Substitutions in a nanobody against a DUF2147 protein

The target is a DUF2147 domain-containing protein from Haliscomenobacter.

Target sequence: MKNLLLFAFLLLTSWLAAQNNELSGKWVGVLTQQEGGFRQKYYCELVIQQKGNKITGTTYVSVEKVHAEMAFTGEVNGSVITFKENRIIQYSKLDDMAWCLKWGNLSLRKKGTTWFLEGMWDGQSIYGPCIPGKVFLQKEVPRA

Starting nanobody, numbered sequentially rather than by an antibody scheme: EVQLVESGGGLVQAGGSLRLSCVASGITLDSVLYAWYRQPPGNERDWVATISLDTTAYADSVKGRFTVSRDNAKNTLYLQMNSLEPEDTATYYCWDYDRDIWGQGTLVTVSS

A model of the two together, with the target as the first chain:
Amino acid sequence: MKNLLLFAFLLLTSWLAAQNNELSGKWVGVLTQQEGGFRQKYYCELVIQQKGNKITGTTYVSVEKVHAEMAFTGEVNGSVITFKENRIIQYSKLDDMAWCLKWGNLSLRKKGTTWFLEGMWDGQSIYGPCIPGKVFLQKEVPRA
Amino acid sequence: EVQLVESGGGLVQAGGSLRLSCVASGITLDSVLYAWYRQPPGNERDWVATISLDTTAYADSVKGRFTVSRDNAKNTLYLQMNSLEPEDTATYYCWDYDRDIWGQGTLVTVSS
Repeated sequence: MKNLLLFAFLLLTSWLAAQNNELSGKWVGVLTQQEGGFRQKYYCELVIQQKGNKITGTTYVSVEKVHAEMAFTGEVNGSVITFKENRIIQYSKLDDMAWCLKWGNLSLRKKGTTWFLEGMWDGQSIYGPCIPGKVFLQKEVPRA
Repeated sequence: EVQLVESGGGLVQAGGSLRLSCVASGITLDSVLYAWYRQPPGNERDWVATISLDTTAYADSVKGRFTVSRDNAKNTLYLQMNSLEPEDTATYYCWDYDRDIWGQGTLVTVSS
């Protein structure tokens, strides 16, 4: 009885956090790629709109003088979000590269007053599977 | 009830041709990207060809011999395979990127 109430409380607090729109906003950081990819580290922005357990939004990834902006959809399950890029909005590239359509799982974590999203990505380009990597993002604080 | 079903595989002599079909059921062909992959016996799954809305691309090993296409009215992707070689022997799969679904595969055997 008390264990069920404690378990239900823990599940409710996770659920309320996701439903309280904690994911909505701009997240900034880095996207990495394992050895053999085009580059090992990219600047990464993720703009999320959250509605219940669903997310939508855009990613912006850049390195040197090239960039890509993609649309994604995803879902929230507890502290884990899944995302999948399913539309290319715009990009620039070098002749011998292609941008990856990415998918992955990110874990939501709070440290002090700062929210983080961290996890792994995999992907597909027009030229076949991508070399995967990791994502490390911090939520931007809105300015008053 | 959403699925992809490949067909058209079989035994063919080197130099021959086959056309594989991938029929989508329960969905329309609206993914940003579709791909053909193949798995040779005892080997990993290899990328063969990709088709998006306005672009196709091919693995170096099949360029000039294979052509990917789509017929949206029939909800079908095709892989035309010409000038087949024994190294093309594999189970061929189609893949819907958006939905992350694979067909069950169709076996192509190319005899020398």

All structures and binding outcomes here are computed rather than measured.

Does binding rise with leucine in place of Ala57, in the binder's CDR2? No, it is predicted to fall steeply. Alanine rests against the target's Ile126 and Tyr127, whereas the leucine candidate cannot be placed reliably on the target. A plausible reading is that this target loop leaves room for a methyl group but little more. The starting design remains the running best.

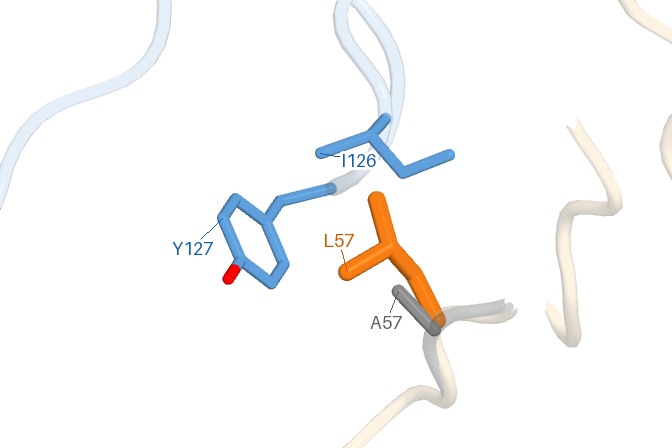
Leucine in place of Ala57, overlaid on the earlier pose near target Ile126 and Tyr127, with the old side chain gray, the new one orange and target residues blue. The close-ups each come from a single predicted structure, whose polar contacts are dashed; only those that persist from model to model count as bonds in the text.

Is a candidate with proline in place of Leu33 and alanine in place of Thr55 a tighter or a looser binder than the running best? Much looser, by prediction. Leu33 in CDR1 lies against target Leu101 and Gln124, and Thr55 against target Ile126; without them, no dependable binding arrangement emerges. Proline may distort the backbone and alanine offers less surface, but either could be responsible.

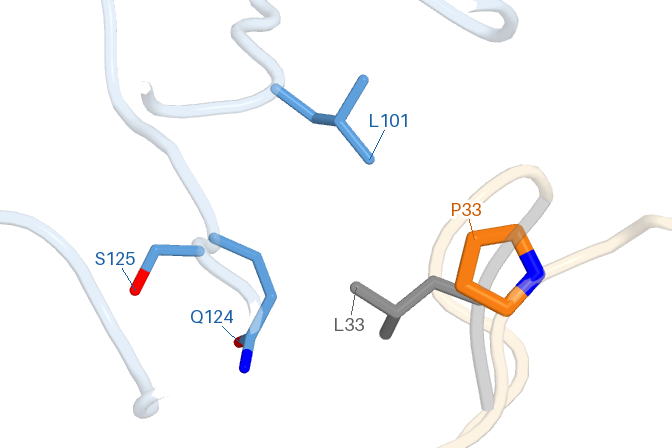
Proline in place of Leu33, overlaid on the earlier pose near target Leu101, Gln124 and Ser125.

Would serine in place of Ala57 and threonine in place of Tyr97 tighten or loosen the grip? They loosen the modelled grip greatly. Tyr97 in CDR3 contacts target Lys84, Leu101, Trp103 and Gln124. It also hydrogen-bonds to Lys84 through its own backbone, and to the target backbone at Glu85 and Leu101. This candidate finds no convincing fit, perhaps because threonine cannot span that patch, though the polar serine may contribute.

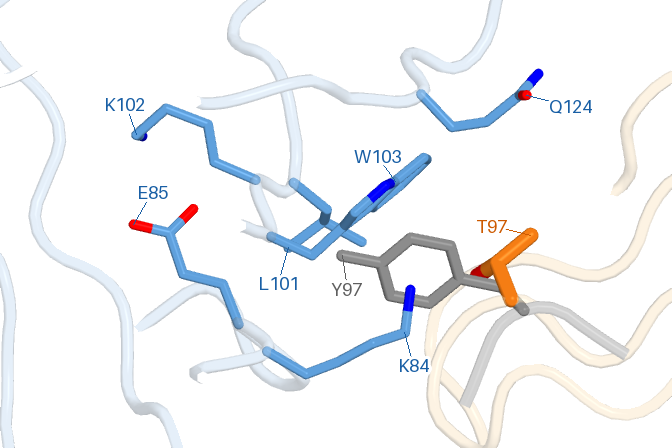
Threonine in place of Tyr97, near target Lys84, Glu85, Leu101, Trp103 and Gln124.

If we adopted glutamate in place of Tyr58 and glycine in place of Asp98, would they be worth keeping? Yes, predicted binding improves, and both enter the running best. The contacts do not explain why: position 58 has no consistent target partner before or after, and both residues at 98 merely graze target Lys84 and Asn86. Glycine may let CDR3 settle more comfortably, but neither substitution is tested alone.

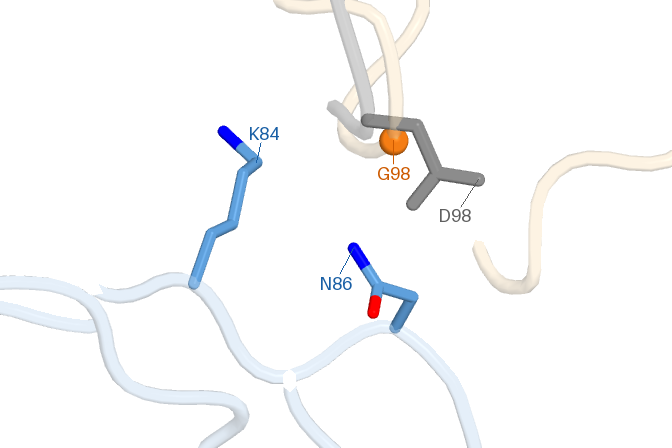
Glycine in place of Asp98, near target Lys84 and Asn86.

If we introduced alanine in place of Leu33 and isoleucine in place of Tyr97, should we expect improvement? No, expect a large decline. Both original residues meet target Leu101 and Gln124, and the candidate's position on the target is uncertain. Alanine shortens one side chain, while isoleucine lacks tyrosine's ring and hydroxyl, so together they probably leave this shared patch poorly covered.

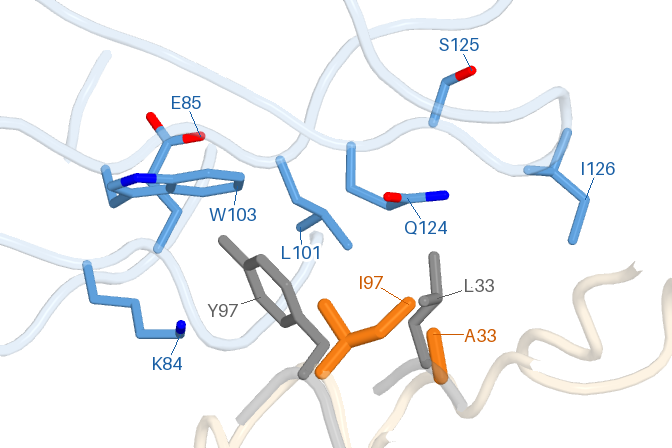
Isoleucine in place of Tyr97 and alanine in place of Leu33, overlaid on the earlier pose near target Lys84, Leu101, Trp103 and Gln124.

Would a candidate with glutamate in place of Thr55 and asparagine in place of Gly98 be preferred over the running best? Yes, it is predicted to bind better, and both substitutions carry forward. Glu55 leans on target Ile126 as threonine does. Where glycine only brushes the target, Asn98 sits against target Asn86 and hydrogen-bonds to its backbone. An amide suits an exposed strand backbone, making this a plausible source of the gain, although Glu55 may share in it.

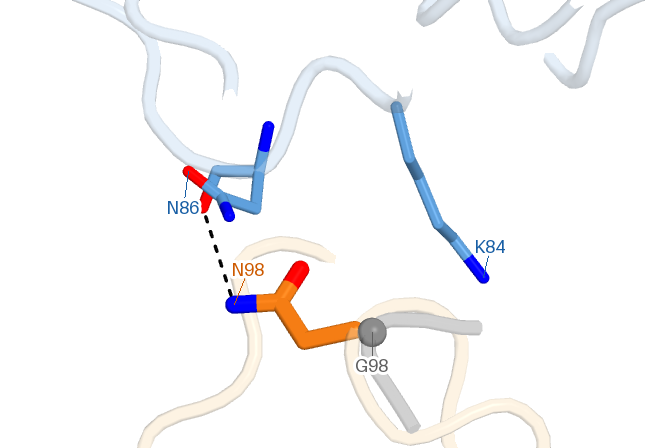
Asparagine in place of Gly98, near target Lys84 and Asn86.

Does binding rise with alanine in place of Tyr97? No, computed binding drops sharply. Tyrosine's packing and hydrogen bonds give way to a faint touch on target Lys84. Elsewhere, binder Leu33 gains target Ser125 and binder Trp95 gains target Trp103, while binder Val32 and Tyr37 lose target Asn86 and Pro129, respectively. With only one substitution, we can attribute the decline to removing the tyrosine's ring and hydroxyl.

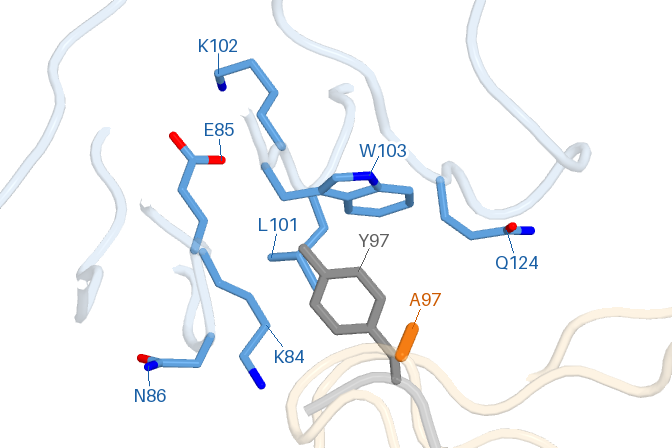
Alanine in place of Tyr97, near target Lys84, Glu85, Leu101, Trp103 and Gln124.

Relative to the running best, do proline in place of Leu33 and methionine in place of Glu55 make a tighter or a looser binder? A far looser one is predicted. Leu33 covers target Leu101 and Gln124, and Glu55 meets target Ile126, but their replacements yield no trustworthy complex. Proline has now fared badly alongside different residues at 55, which casts suspicion on it without isolating its effect.

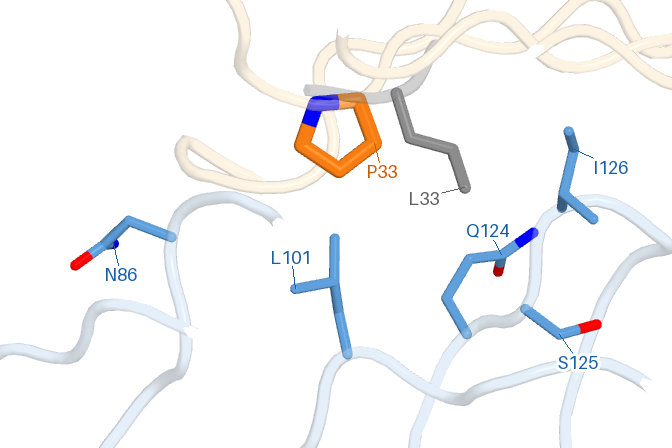
Proline in place of Leu33, near target Asn86, Leu101, Gln124 and Ile126.

Would glutamate in place of Ser52 tighten or loosen the grip? It tightens the predicted grip and joins the running best. Serine scarcely reaches target Ile126, whereas glutamate lies against both that residue and target Ile88; binder Glu55 meanwhile gives up its Ile126 contact. Although glutamate is charged, its methylene groups can meet the isoleucines, presumably leaving the carboxylate in water.

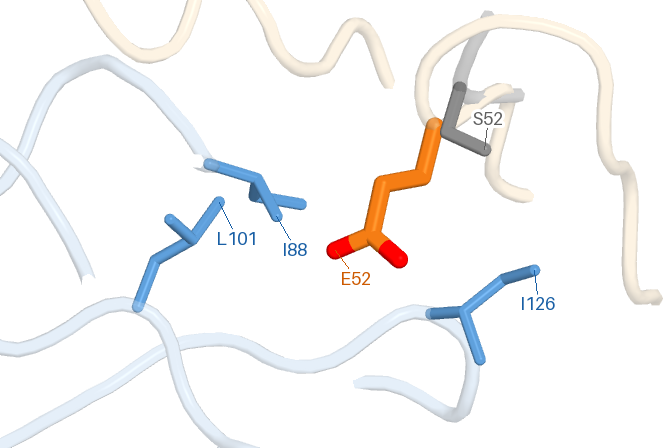
Glutamate in place of Ser52, near target Ile88, Leu101 and Ile126.

Would methionine in place of Trp95 and threonine in place of Tyr97 be worth keeping? No, modelled binding declines severely. In the running best, Trp95 rests on target Gln124, which Tyr97 also touches within its wider network. With both rings gone, the binder has no well-defined placement. Losing Tyr97 could be enough, so we learn little about Trp95 itself.

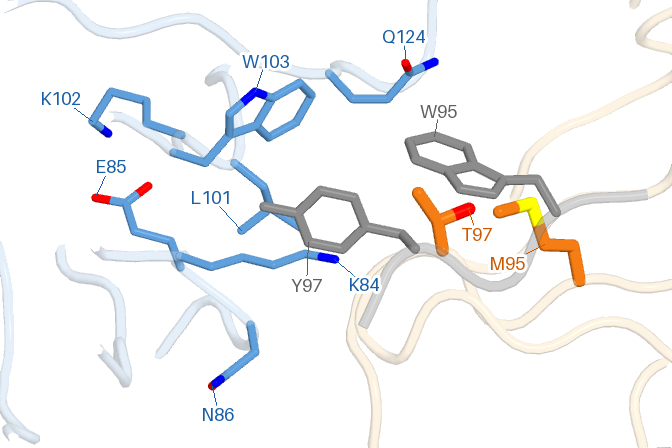
Threonine in place of Tyr97 and methionine in place of Trp95, near target Lys84, Leu101, Trp103 and Gln124.

Should we expect improvement from valine in place of Tyr97 and glutamine in place of Asn98? No, expect much weaker binding. Valine retains target Leu101 and Gln124 but loses Lys84, Glu85 and Trp103, hydrogen bonds included. Gln98 preserves the bond to target Asn86 and adds contact with Leu101. Binder Tyr37, Trp95 and Asp100 gain packing contacts, while binder Val32 and Leu33 lose some. These rearrangements apparently cannot make up for valine's shorter reach.

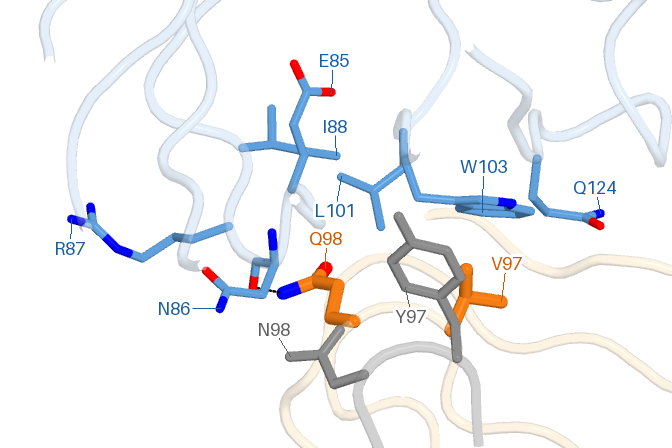
Valine in place of Tyr97 and glutamine in place of Asn98, near target Glu85, Asn86, Leu101, Trp103 and Gln124.

Would leucine in place of Ala57 be preferred now that the running best has changed? No, the running best is predicted to bind far better. This time leucine can be placed against target Tyr127, but alanine's contact with target Ile126 is missing. The larger side chain may be holding the target loop away.

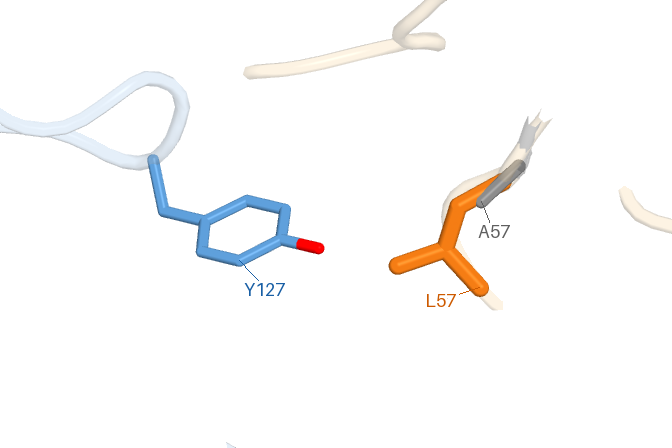
Leucine in place of Ala57 near target Tyr127, with the old binder overlaid on the new pose.

Does binding rise with isoleucine in place of Trp95 and aspartate in place of Tyr97? No, the prediction falls heavily. The original rings both meet target Gln124, and without them no credible bound structure appears. Aspartate would put a short, charged group beside target Leu101 and Trp103, probably a poor match, though its effect cannot be separated from isoleucine's.

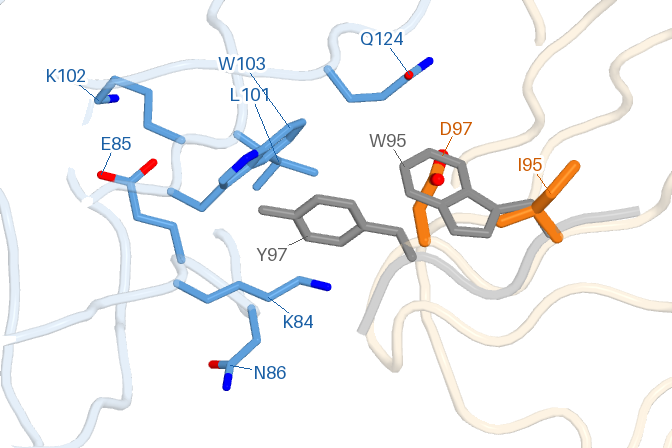
Aspartate in place of Tyr97 and isoleucine in place of Trp95, overlaid on the earlier pose near target Lys84, Leu101, Trp103 and Gln124.

Is a candidate with tyrosine in place of Glu52 tighter or looser than the running best? Looser, as computed. Tyrosine keeps the contacts with target Ile88 and Ile126 and adds Leu101, so contacts alone do not explain the decline. Perhaps a rigid ring fits less comfortably here than a flexible chain.

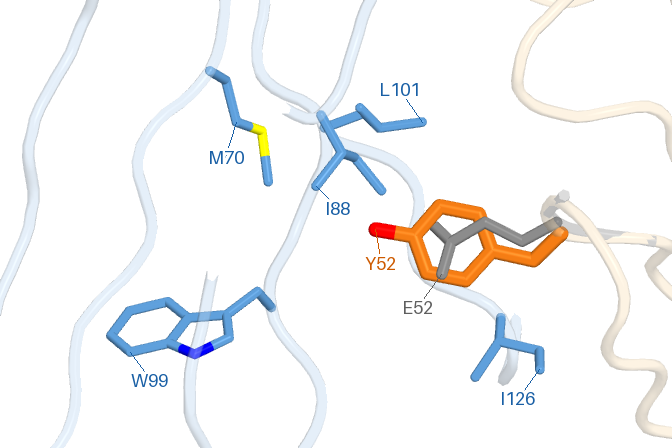
Tyrosine in place of Glu52, near target Met70, Ile88, Trp99, Leu101 and Ile126.

Would arginine in place of Tyr97 tighten or loosen the grip? It is predicted to loosen it greatly. Arginine still reaches target Lys84, Leu101, Trp103 and Gln124, and hydrogen-bonds to the target backbone at Glu85, Leu101 and Lys102. However, the backbone bond to Lys84 passes to binder Asn98, binder Val32 loses target Asn86 and Ile88, and binder Tyr37 loses target Pro129. Those shifts, and the cost of partly burying a charge near Lys84, may outweigh the new bonds.

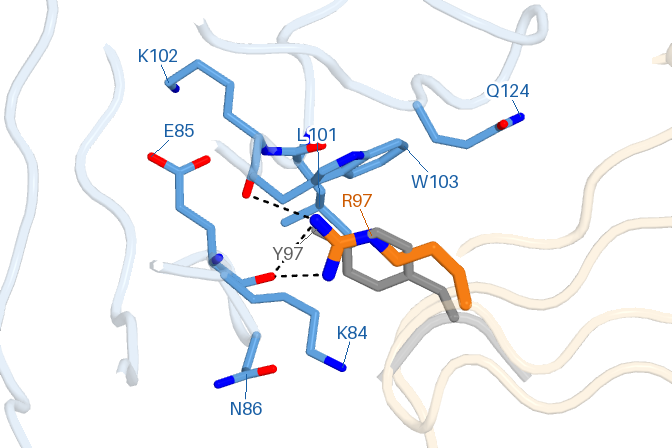
Arginine in place of Tyr97, near target Lys84, Glu85, Leu101, Lys102, Trp103 and Gln124.

The best design overall carries glutamate in place of Ser52, Thr55 and Tyr58, and asparagine in place of Asp98. It is predicted to bind far better than the starting design, with a confidently modelled interface.

Final sequence: EVQLVESGGGLVQAGGSLRLSCVASGITLDSVLYAWYRQPPGNERDWVATIELDETAEADSVKGRFTVSRDNAKNTLYLQMNSLEPEDTATYYCWDYNRDIWGQGTLVTVSS

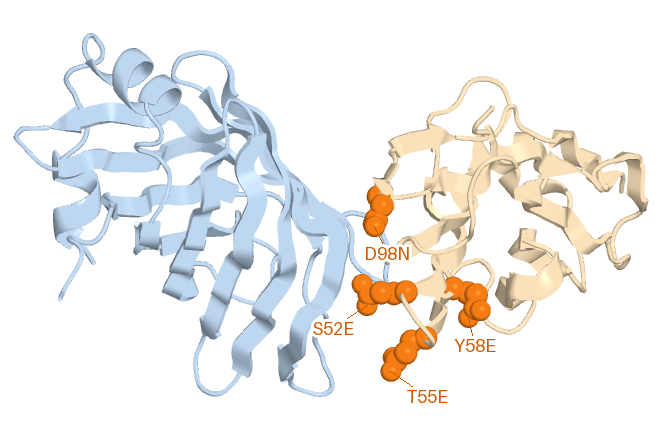
The whole final complex, with the target pale blue, the binder pale orange and side chains that differ from the start as orange spheres.

What, then, does this target want? The predictions most clearly favor tyrosine at binder position 97, combining aromatic packing and hydrogen bonding across target Lys84, Glu85, Leu101, Trp103 and Gln124. The binder's hydrophobic Val32, Leu33 and Trp95 cover the same strands, though their individual contributions are untested. Binder Tyr37, Trp47 and Thr50, never varied, hold the target stretch from Gln124 to Pro129.

Around that core, the predictions favor a small alanine at binder position 57 and a flexible glutamate at 52, long enough to meet target Ile88 and Ile126. They also favor Asn98, bonded to the target backbone, and glutamates at 55 and 58, though each arrives in a paired change. They argue against leucine at 57, tyrosine at 52, replacing Tyr97 and, less certainly, proline at 33. Added contacts alone do not guarantee better predicted binding; the size and chemistry of the side chain appear to matter too.